# Nanobody replacements at the interface with a Bacteroidota methyltransferase type 11

The starting design is a 121-residue nanobody modelled against a methyltransferase type 11 from Bacteroidota, whose sequence here may represent a single domain.

Target: MIKVFKTNVNHPTDSDYLLEKVLMEKYPGFKINFDLEDCDNILRMEGSDFSTNDVVVLLDSCGFLCEELE

Starting nanobody: QVQLVESGGGLVQAGGSLRLSCTASGYDFVVPQMAWYRQAPGKERELVAAITIVGRIRYADSVKGRFTISRDNTKNTVSLQMDSLKPEDTAVYYCNADVAFRGEPGVYEFWGQGTQVTVSS

Here is the predicted structure of the unmutated complex.
Amino acid sequence: MIKVFKTNVNHPTDSDYLLEKVLMEKYPGFKINFDLEDCDNILRMEGSDFSTNDVVVLLDSCGFLCEELE
Amino acid sequence: QVQLVESGGGLVQAGGSLRLSCTASGYDFVVPQMAWYRQAPGKERELVAAITIVGRIRYADSVKGRFTISRDNTKNTVSLQMDSLKPEDTAVYYCNADVAFRGEPGVYEFWGQGTQVTVSS
Repeated sequence: MIKVFKTNVNHPTDSDYLLEKVLMEKYPGFKINFDLEDCDNILRMEGSDFSTNDVVVLLDSCGFLCEELE
Repeated sequence: QVQLVESGGGLVQAGGSLRLSCTASGYDFVVPQMAWYRQAPGKERELVAAITIVGRIRYADSVKGRFTISRDNTKNTVSLQMDSLKPEDTAVYYCNADVAFRGEPGVYEFWGQGTQVTVSS
């Protein structure tokens, strides 16, 4: 399952921290990356079935906006 | 399972200082946000300060400039330095945390048991 999100994560320090200390810890074995060169600050997640709303809530709890893209 | 362990409350004279501490202990979790709330007798519980795992901070207007929140992400410890205390700061202070468990859906909210802060005039 592959899902893509628009975020307001716009600095490499924040994206690196979120990836290493939050996302990869909560979603072990997932393929996860940010594309901060994209104007939408894209978060891409690939793995077993997961709730996209859970990702939105998680990023909100970390202080960031997150919206699933269709 | 996560437990929030609070410390540092007590009795202090107006103009004094206290430092509250709270540690989230357990296994296989991350803590996106930690916060302090307070509840005075006959009042609703109110946010005092919150800090996210990336260091973004919010304060209630009533404590801004007097209280300082910080966290140690290695220990999942949140602290609240309370300076220039006033009698109206008298309340039970509660540690609060948003917790996300490894390999599980959702973000869960946990509360400490509270610690009494009393500021005498």

The nanobody sits across two helical stretches of the target and their adjoining loops. CDR1 touches target E25, S61 and C62, while CDR2 covers Y17, L18, V22 and C62 to F64. CDR3 runs past K26 and reaches D54, V57 and L58. Numbering is sequential along each chain rather than by an antibody scheme.

All structures are predicted, and every effect comes from comparing computed interfaces, not from measurement. Each step makes replacements in the template, the best nanobody so far, and is judged against it.

## 1. P32L

P32L pushes predicted binding sharply downward. In the template, CDR1 residue P32 rests against target S61 and C62, whereas the variant has no reliable placement. The compact proline ring may fit this helix end, or hold the loop in shape, as leucine cannot. P32 stays.

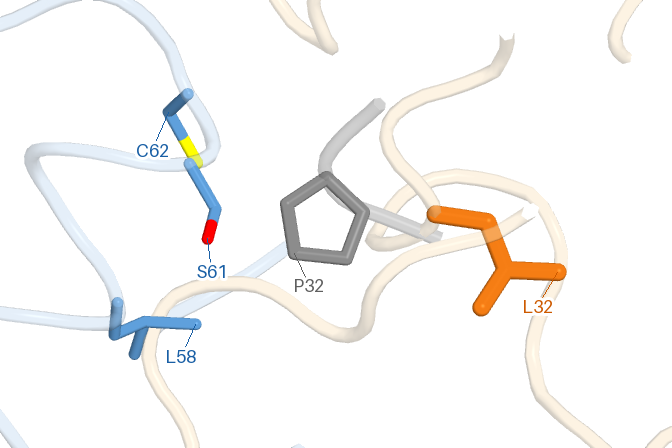
P32L overlaid on the template pose near target L58, S61 and C62, with the old side chain gray, the new one orange and target residues blue. Only one of the repeated predictions is pictured each time, with dashes for its possible hydrogen bonds; the text counts only contacts that most of the models share.

## 2. R56Y and P105V

Consider R56Y with P105V, a pair that worsens predicted binding. In CDR2, tyrosine keeps the packing on target F64 but trades arginine's hydrogen bond to the G63 backbone for one to D14. In CDR3, V105 packs on target D54, which proline only grazed. The lost backbone bond may matter, but the effects cannot be separated. Neither replacement is kept.

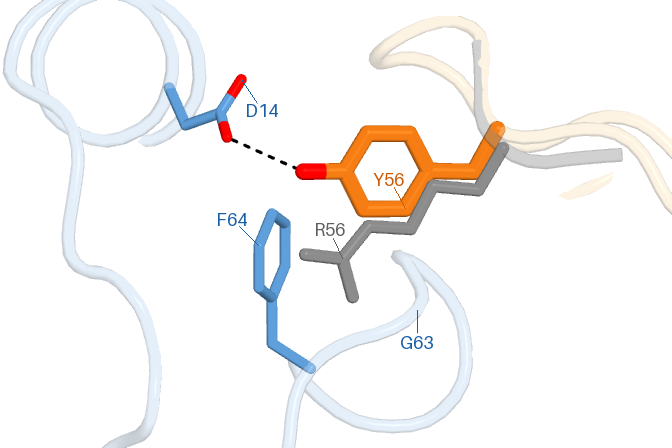
R56Y with target D14, G63 and F64.

## 3. V30L

The model suggests that V30L leaves affinity far lower than before. V30 in CDR1 lies against target E25, and with leucine the complex cannot be modelled with confidence. Both side chains are hydrophobic, but leucine branches farther from the backbone, so shape may be the difficulty. The template is unchanged.

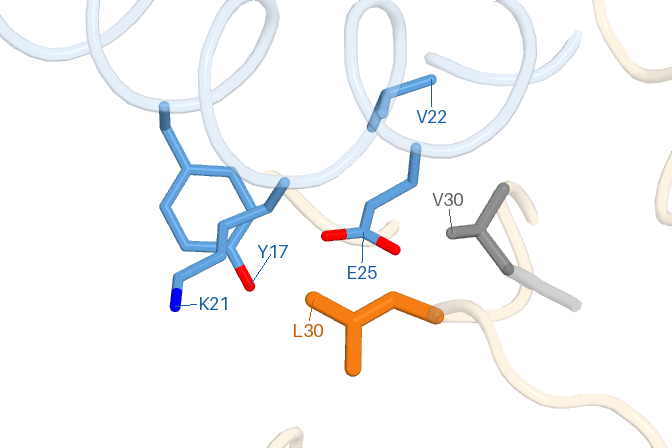
V30L overlaid on the template pose near target Y17, K21, V22 and E25.

## 4. P32L and F101L

Together, P32L and F101L drive predicted binding steeply downward. The template has P32 on target S61 and C62, and the backbone of CDR3 residue F101 bonded to K26. The variant gives no dependable pose. Since P32L does this alone, little is learned about F101L, and both are dropped.

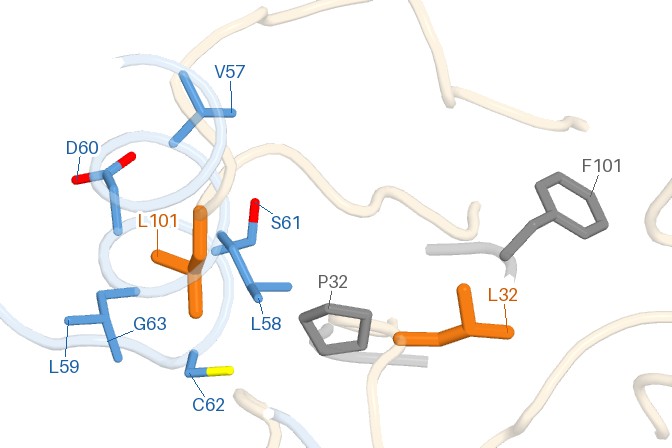
F101L and P32L overlaid on the template pose beside target V57 through G63.

## 5. I53F and G106A

The combination of I53F and G106A greatly worsens predicted binding. I53 in CDR2 nestles against target Y17, V22 and C62, while the backbone of G106 in CDR3 hydrogen-bonds to K26 and D54. The variant's placement is uncertain. An aromatic ring could crowd the first site, or a methyl group disturb the second. Both are discarded.

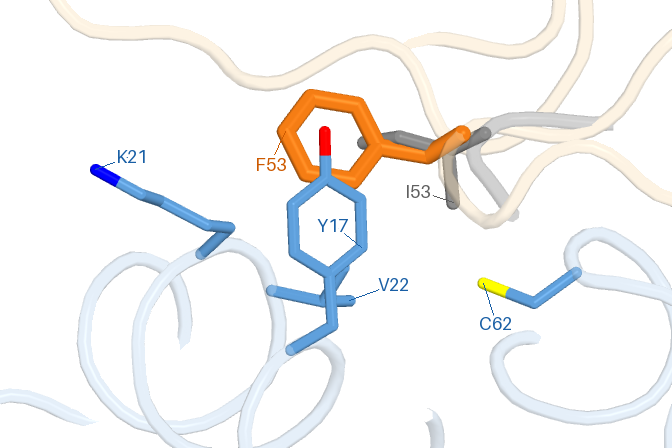
I53F with target Y17, K21, V22 and C62.

## 6. G106L

The model suggests that G106L leaves affinity much lower. Glycine presents its backbone to target K26 and D54, but no convincing complex emerges with leucine. The loop may need glycine's small size or conformational freedom to approach these charged residues. G106 is retained.

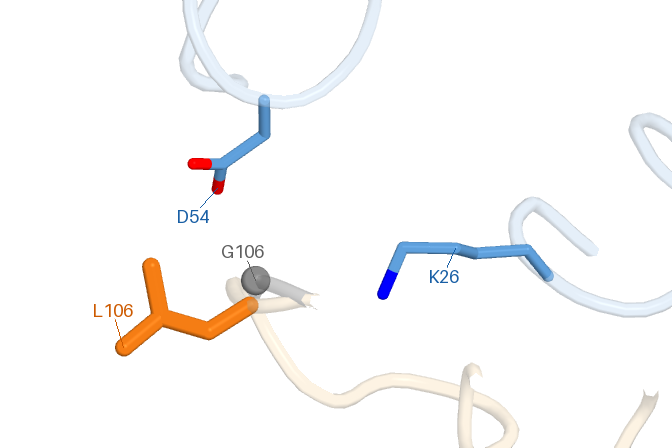
G106L with target K26 and D54.

## 7. R56M

R56M moves predicted binding downward. Methionine packs on target G63 and F64, and nanobody V54 gains contact with Y17, but the hydrogen bond to the G63 backbone disappears. Tyrosine also lacked this bond in step 2, suggesting that packing alone does not replace arginine's polar tip. R56 stays.

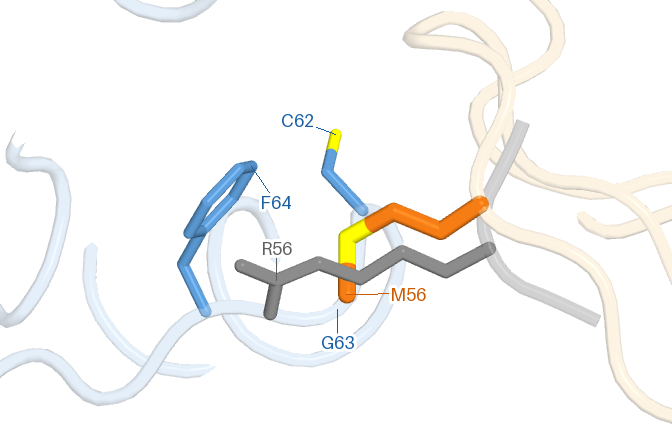
R56M with target C62, G63 and F64.

## 8. G106N

Consider G106N, which is expected to weaken binding. Asparagine preserves the backbone hydrogen bonds to target K26 and D54, so the contacts do not explain the decline. It tolerates glycine-like backbone angles better than leucine does, which might account for the smaller penalty. The template keeps glycine.

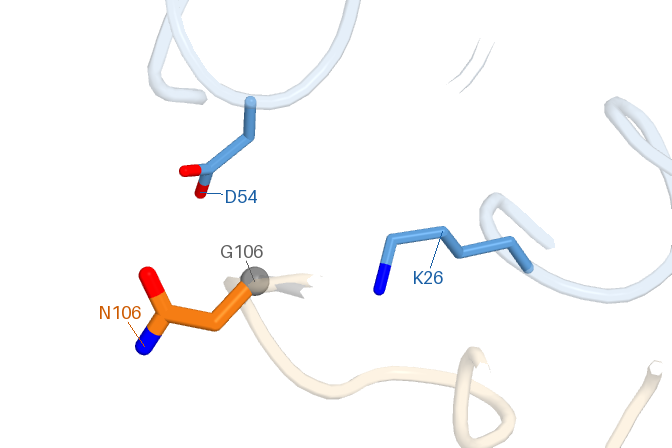
G106N with target K26 and D54.

## 9. R102P

The model suggests that R102P leaves affinity higher than before. R102 in CDR3 forms a salt bridge with target E25 and packs on P28, whereas proline only brushes E25, K26 and P28. Nanobody G103 also loses its backbone bond to K26. These losses cannot explain a gain, though proline may stiffen the loop in a useful shape. R102P enters the template.

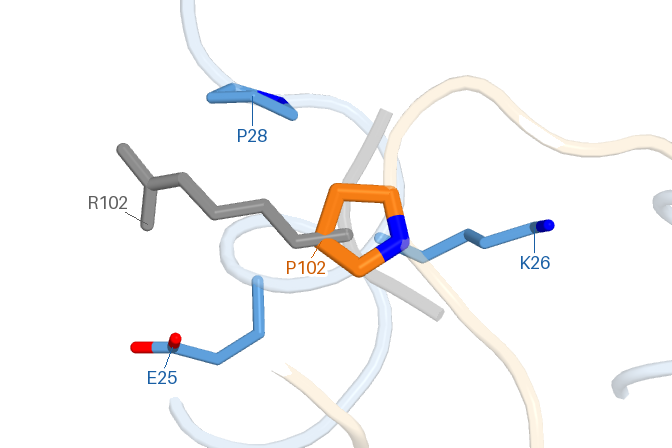
R102P with target E25, K26 and P28.

## 10. V30I

V30I pushes predicted binding upward. Valine packs only on target E25, while isoleucine also reaches V22 and K26. Nanobody P102 now settles against E25, and G103 regains its backbone bond to K26. Unlike leucine, isoleucine keeps valine's β-branch, and its extra carbon probably fills space along the helix. V30I is carried forward.

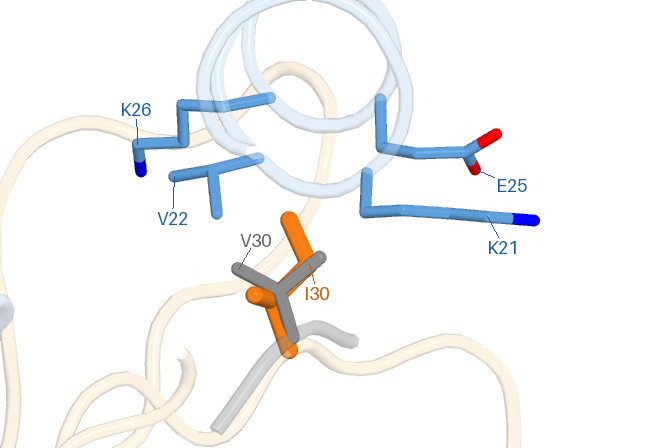
V30I with target K21, V22, E25 and K26.

## 11. E104V and V107L

Consider E104V with V107L, which together improve predicted binding. In CDR3, position 104 keeps its backbone bond to target K26, and L107 packs on V57 but loses valine's contact with L58. Elsewhere, nanobody R56 gains a salt bridge to target D14. Removing a negative charge near D54 or reshaping the packing could help, but neither replacement is isolated. Both join the template.

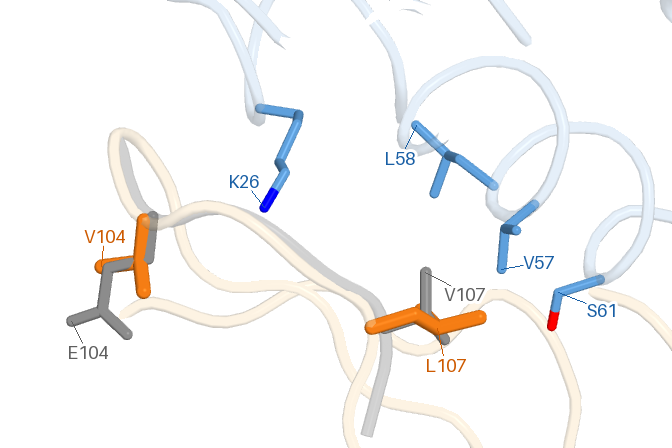
V107L and E104V with target K26, V57, L58 and S61.

## 12. P105D

The model suggests that P105D leaves affinity about where it was. Proline scarcely meets target K26 and D54. Aspartate puts a like charge near D54, and the salt bridge from nanobody R56 to D14 is lost. Both changes look unfavorable, so the contacts leave the neutral result unexplained. P105 remains.

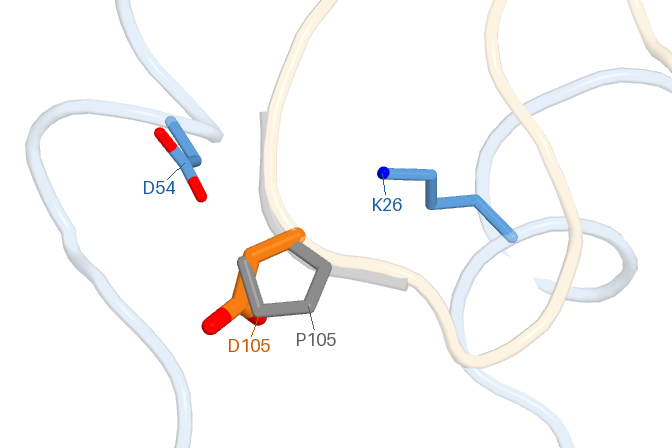
P105D with target K26 and D54.

## 13. F101P

F101P sends predicted binding downward. The backbone hydrogen bond to target K26 persists, and the contacts offer no clear cause. A proline directly before P102 may overconstrain CDR3, or the phenyl ring may support the loop internally. F101 is retained.

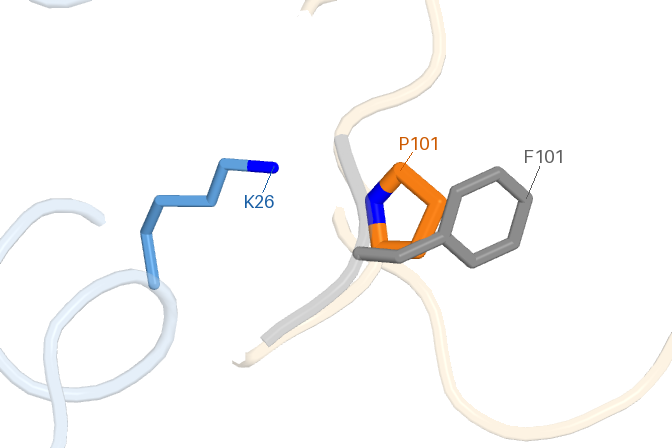
F101P with target K26.

## 14. I30T

Consider I30T, which severely worsens predicted binding. Threonine still touches target V22 and adds a hydrogen bond to the K21 backbone, but gives up packing on E25 and K26. Nanobody L107 gains contact with L58. Threonine is β-branched too, so branching apparently needs to come with a nonpolar surface. I30 stays.

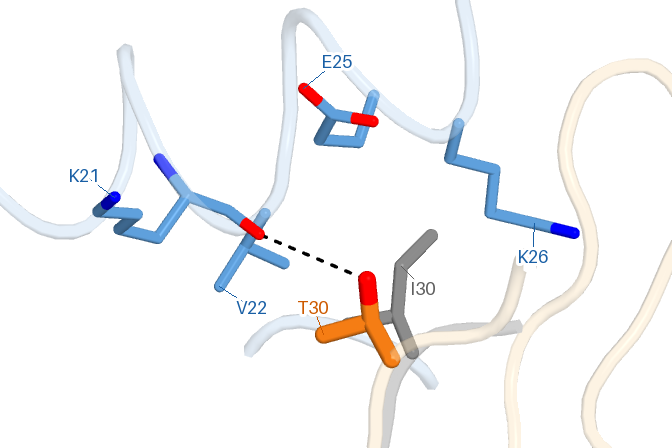
I30T with target K21, V22, E25 and K26.

## 15. T52R

The model suggests that T52R lowers affinity. T52 in CDR2 packs on target C62 and hydrogen-bonds to its backbone. Arginine lies against C62 and G63 without that bond, so a short hydroxyl side chain seems better matched to this close approach. The replacement is not adopted.

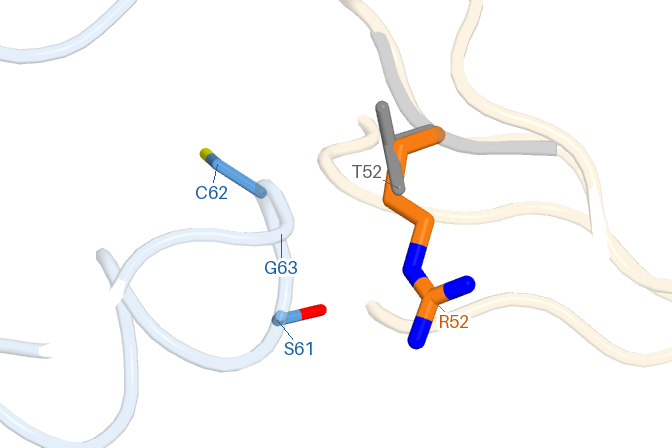
T52R with target S61, C62 and G63.

## 16. V54L

V54L leaves predicted binding essentially level. V54 in CDR2 packs on target Y17, L18 and F64. Leucine keeps these contacts and reaches D14, while nanobody I53 loses touch with C62. This hydrophobic patch appears to accept either size, and the template keeps valine.

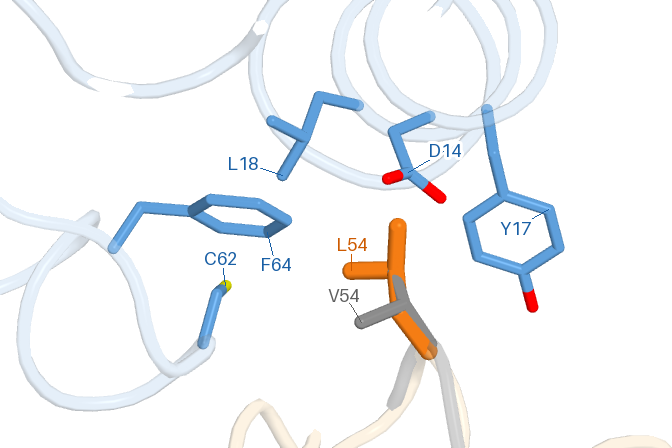
V54L with target D14, Y17, L18, C62 and F64.

## 17. G103Q and V104I

Consider G103Q with V104I, a pair that makes little difference to predicted binding. Both positions keep their backbone bonds to target K26. Q103 adds packing on P28, while nanobody G106 loses its bond to K26. The changes may offset each other, or these side chains may matter little. Neither is carried forward.

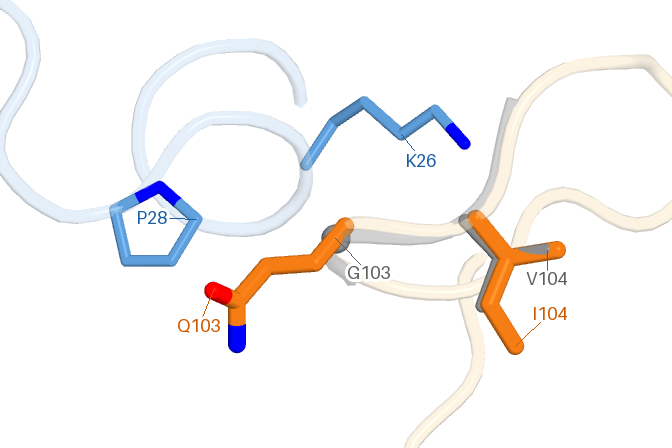
G103Q and V104I with target K26 and P28.

## 18. I53V

The model suggests that I53V leaves affinity roughly unchanged. The shorter side chain holds on to target Y17 but no longer reaches V22 or C62. Contact with the aromatic ring may be the more important part of this position's role. I53 remains.

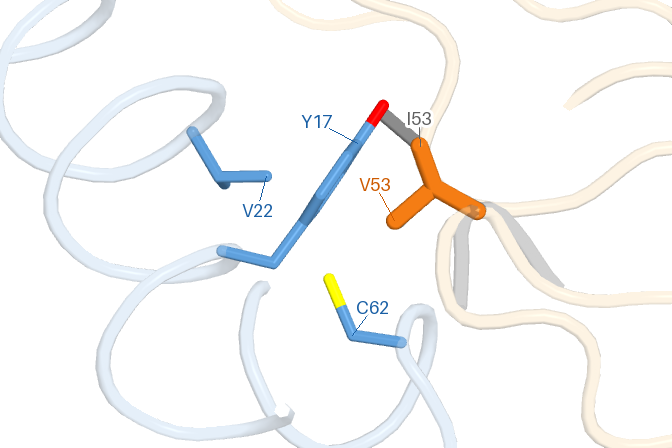
I53V with target Y17, V22 and C62.

## 19. I30D

I30D pushes predicted binding far downward. Isoleucine covers target V22, E25 and K26, whereas the aspartate variant has no trustworthy pose. A carboxylate would remove nonpolar packing and could repel E25. The template keeps I30.

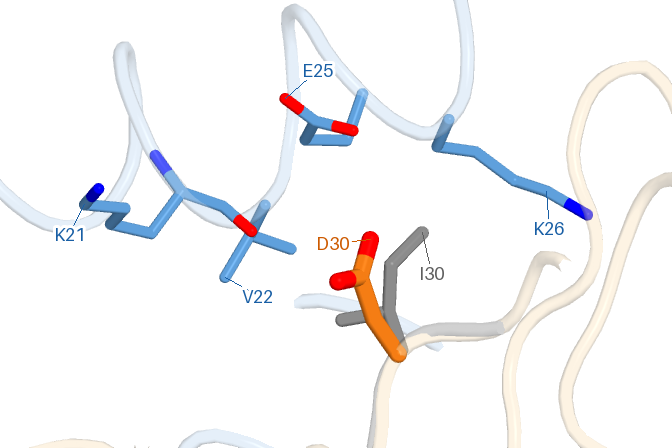
I30D overlaid on the template pose near target K21, V22, E25 and K26.

## The resulting design

The best design is the template from step 11, carrying V30I, R102P, E104V and V107L. Its interface is modelled with confidence, and its predicted binding is far better than that of the starting nanobody.

Final nanobody: QVQLVESGGGLVQAGGSLRLSCTASGYDFIVPQMAWYRQAPGKERELVAAITIVGRIRYADSVKGRFTISRDNTKNTVSLQMDSLKPEDTAVYYCNADVAFPGVPGLYEFWGQGTQVTVSS

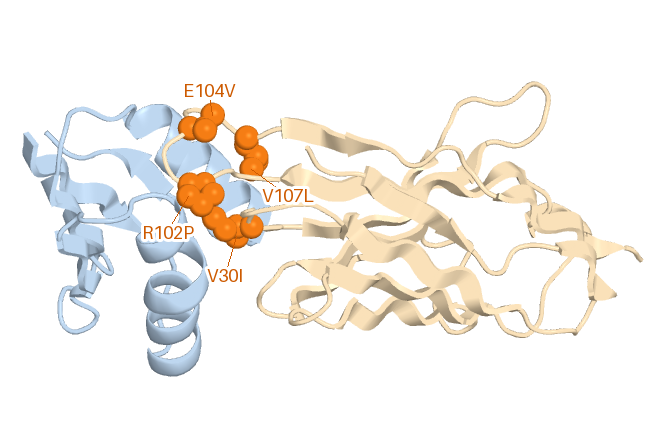
The final complex, with the target pale blue, the nanobody pale orange and side chains that differ from the start as orange spheres.

## What the target wants from a binder

In CDR1, the predictions favor a β-branched hydrophobic residue at position 30, preferably isoleucine, against target V22, E25 and K26. They also favor P32 against S61 and C62. Leucine at either position, and threonine or aspartate at 30, are best avoided.

In CDR2, they favor T52 and R56, whose side chains bond to the target backbone at C62 and G63, over replacements that lose those bonds. Positions 53 and 54 suit aliphatic residues against the patch around target Y17, with some latitude in size. Nanobody N73 and D98 hydrogen-bond to target Y17 and S61, but neither is varied.

In CDR3, the predictions favor a loop that offers its backbone to target K26 and D54, with phenylalanine rather than proline at 101, proline at 102 and glycine at 106. V104 and L107 are supported only as a pair. Side chains at 106 are disfavored, and a salt bridge from 102 to target E25 appears dispensable.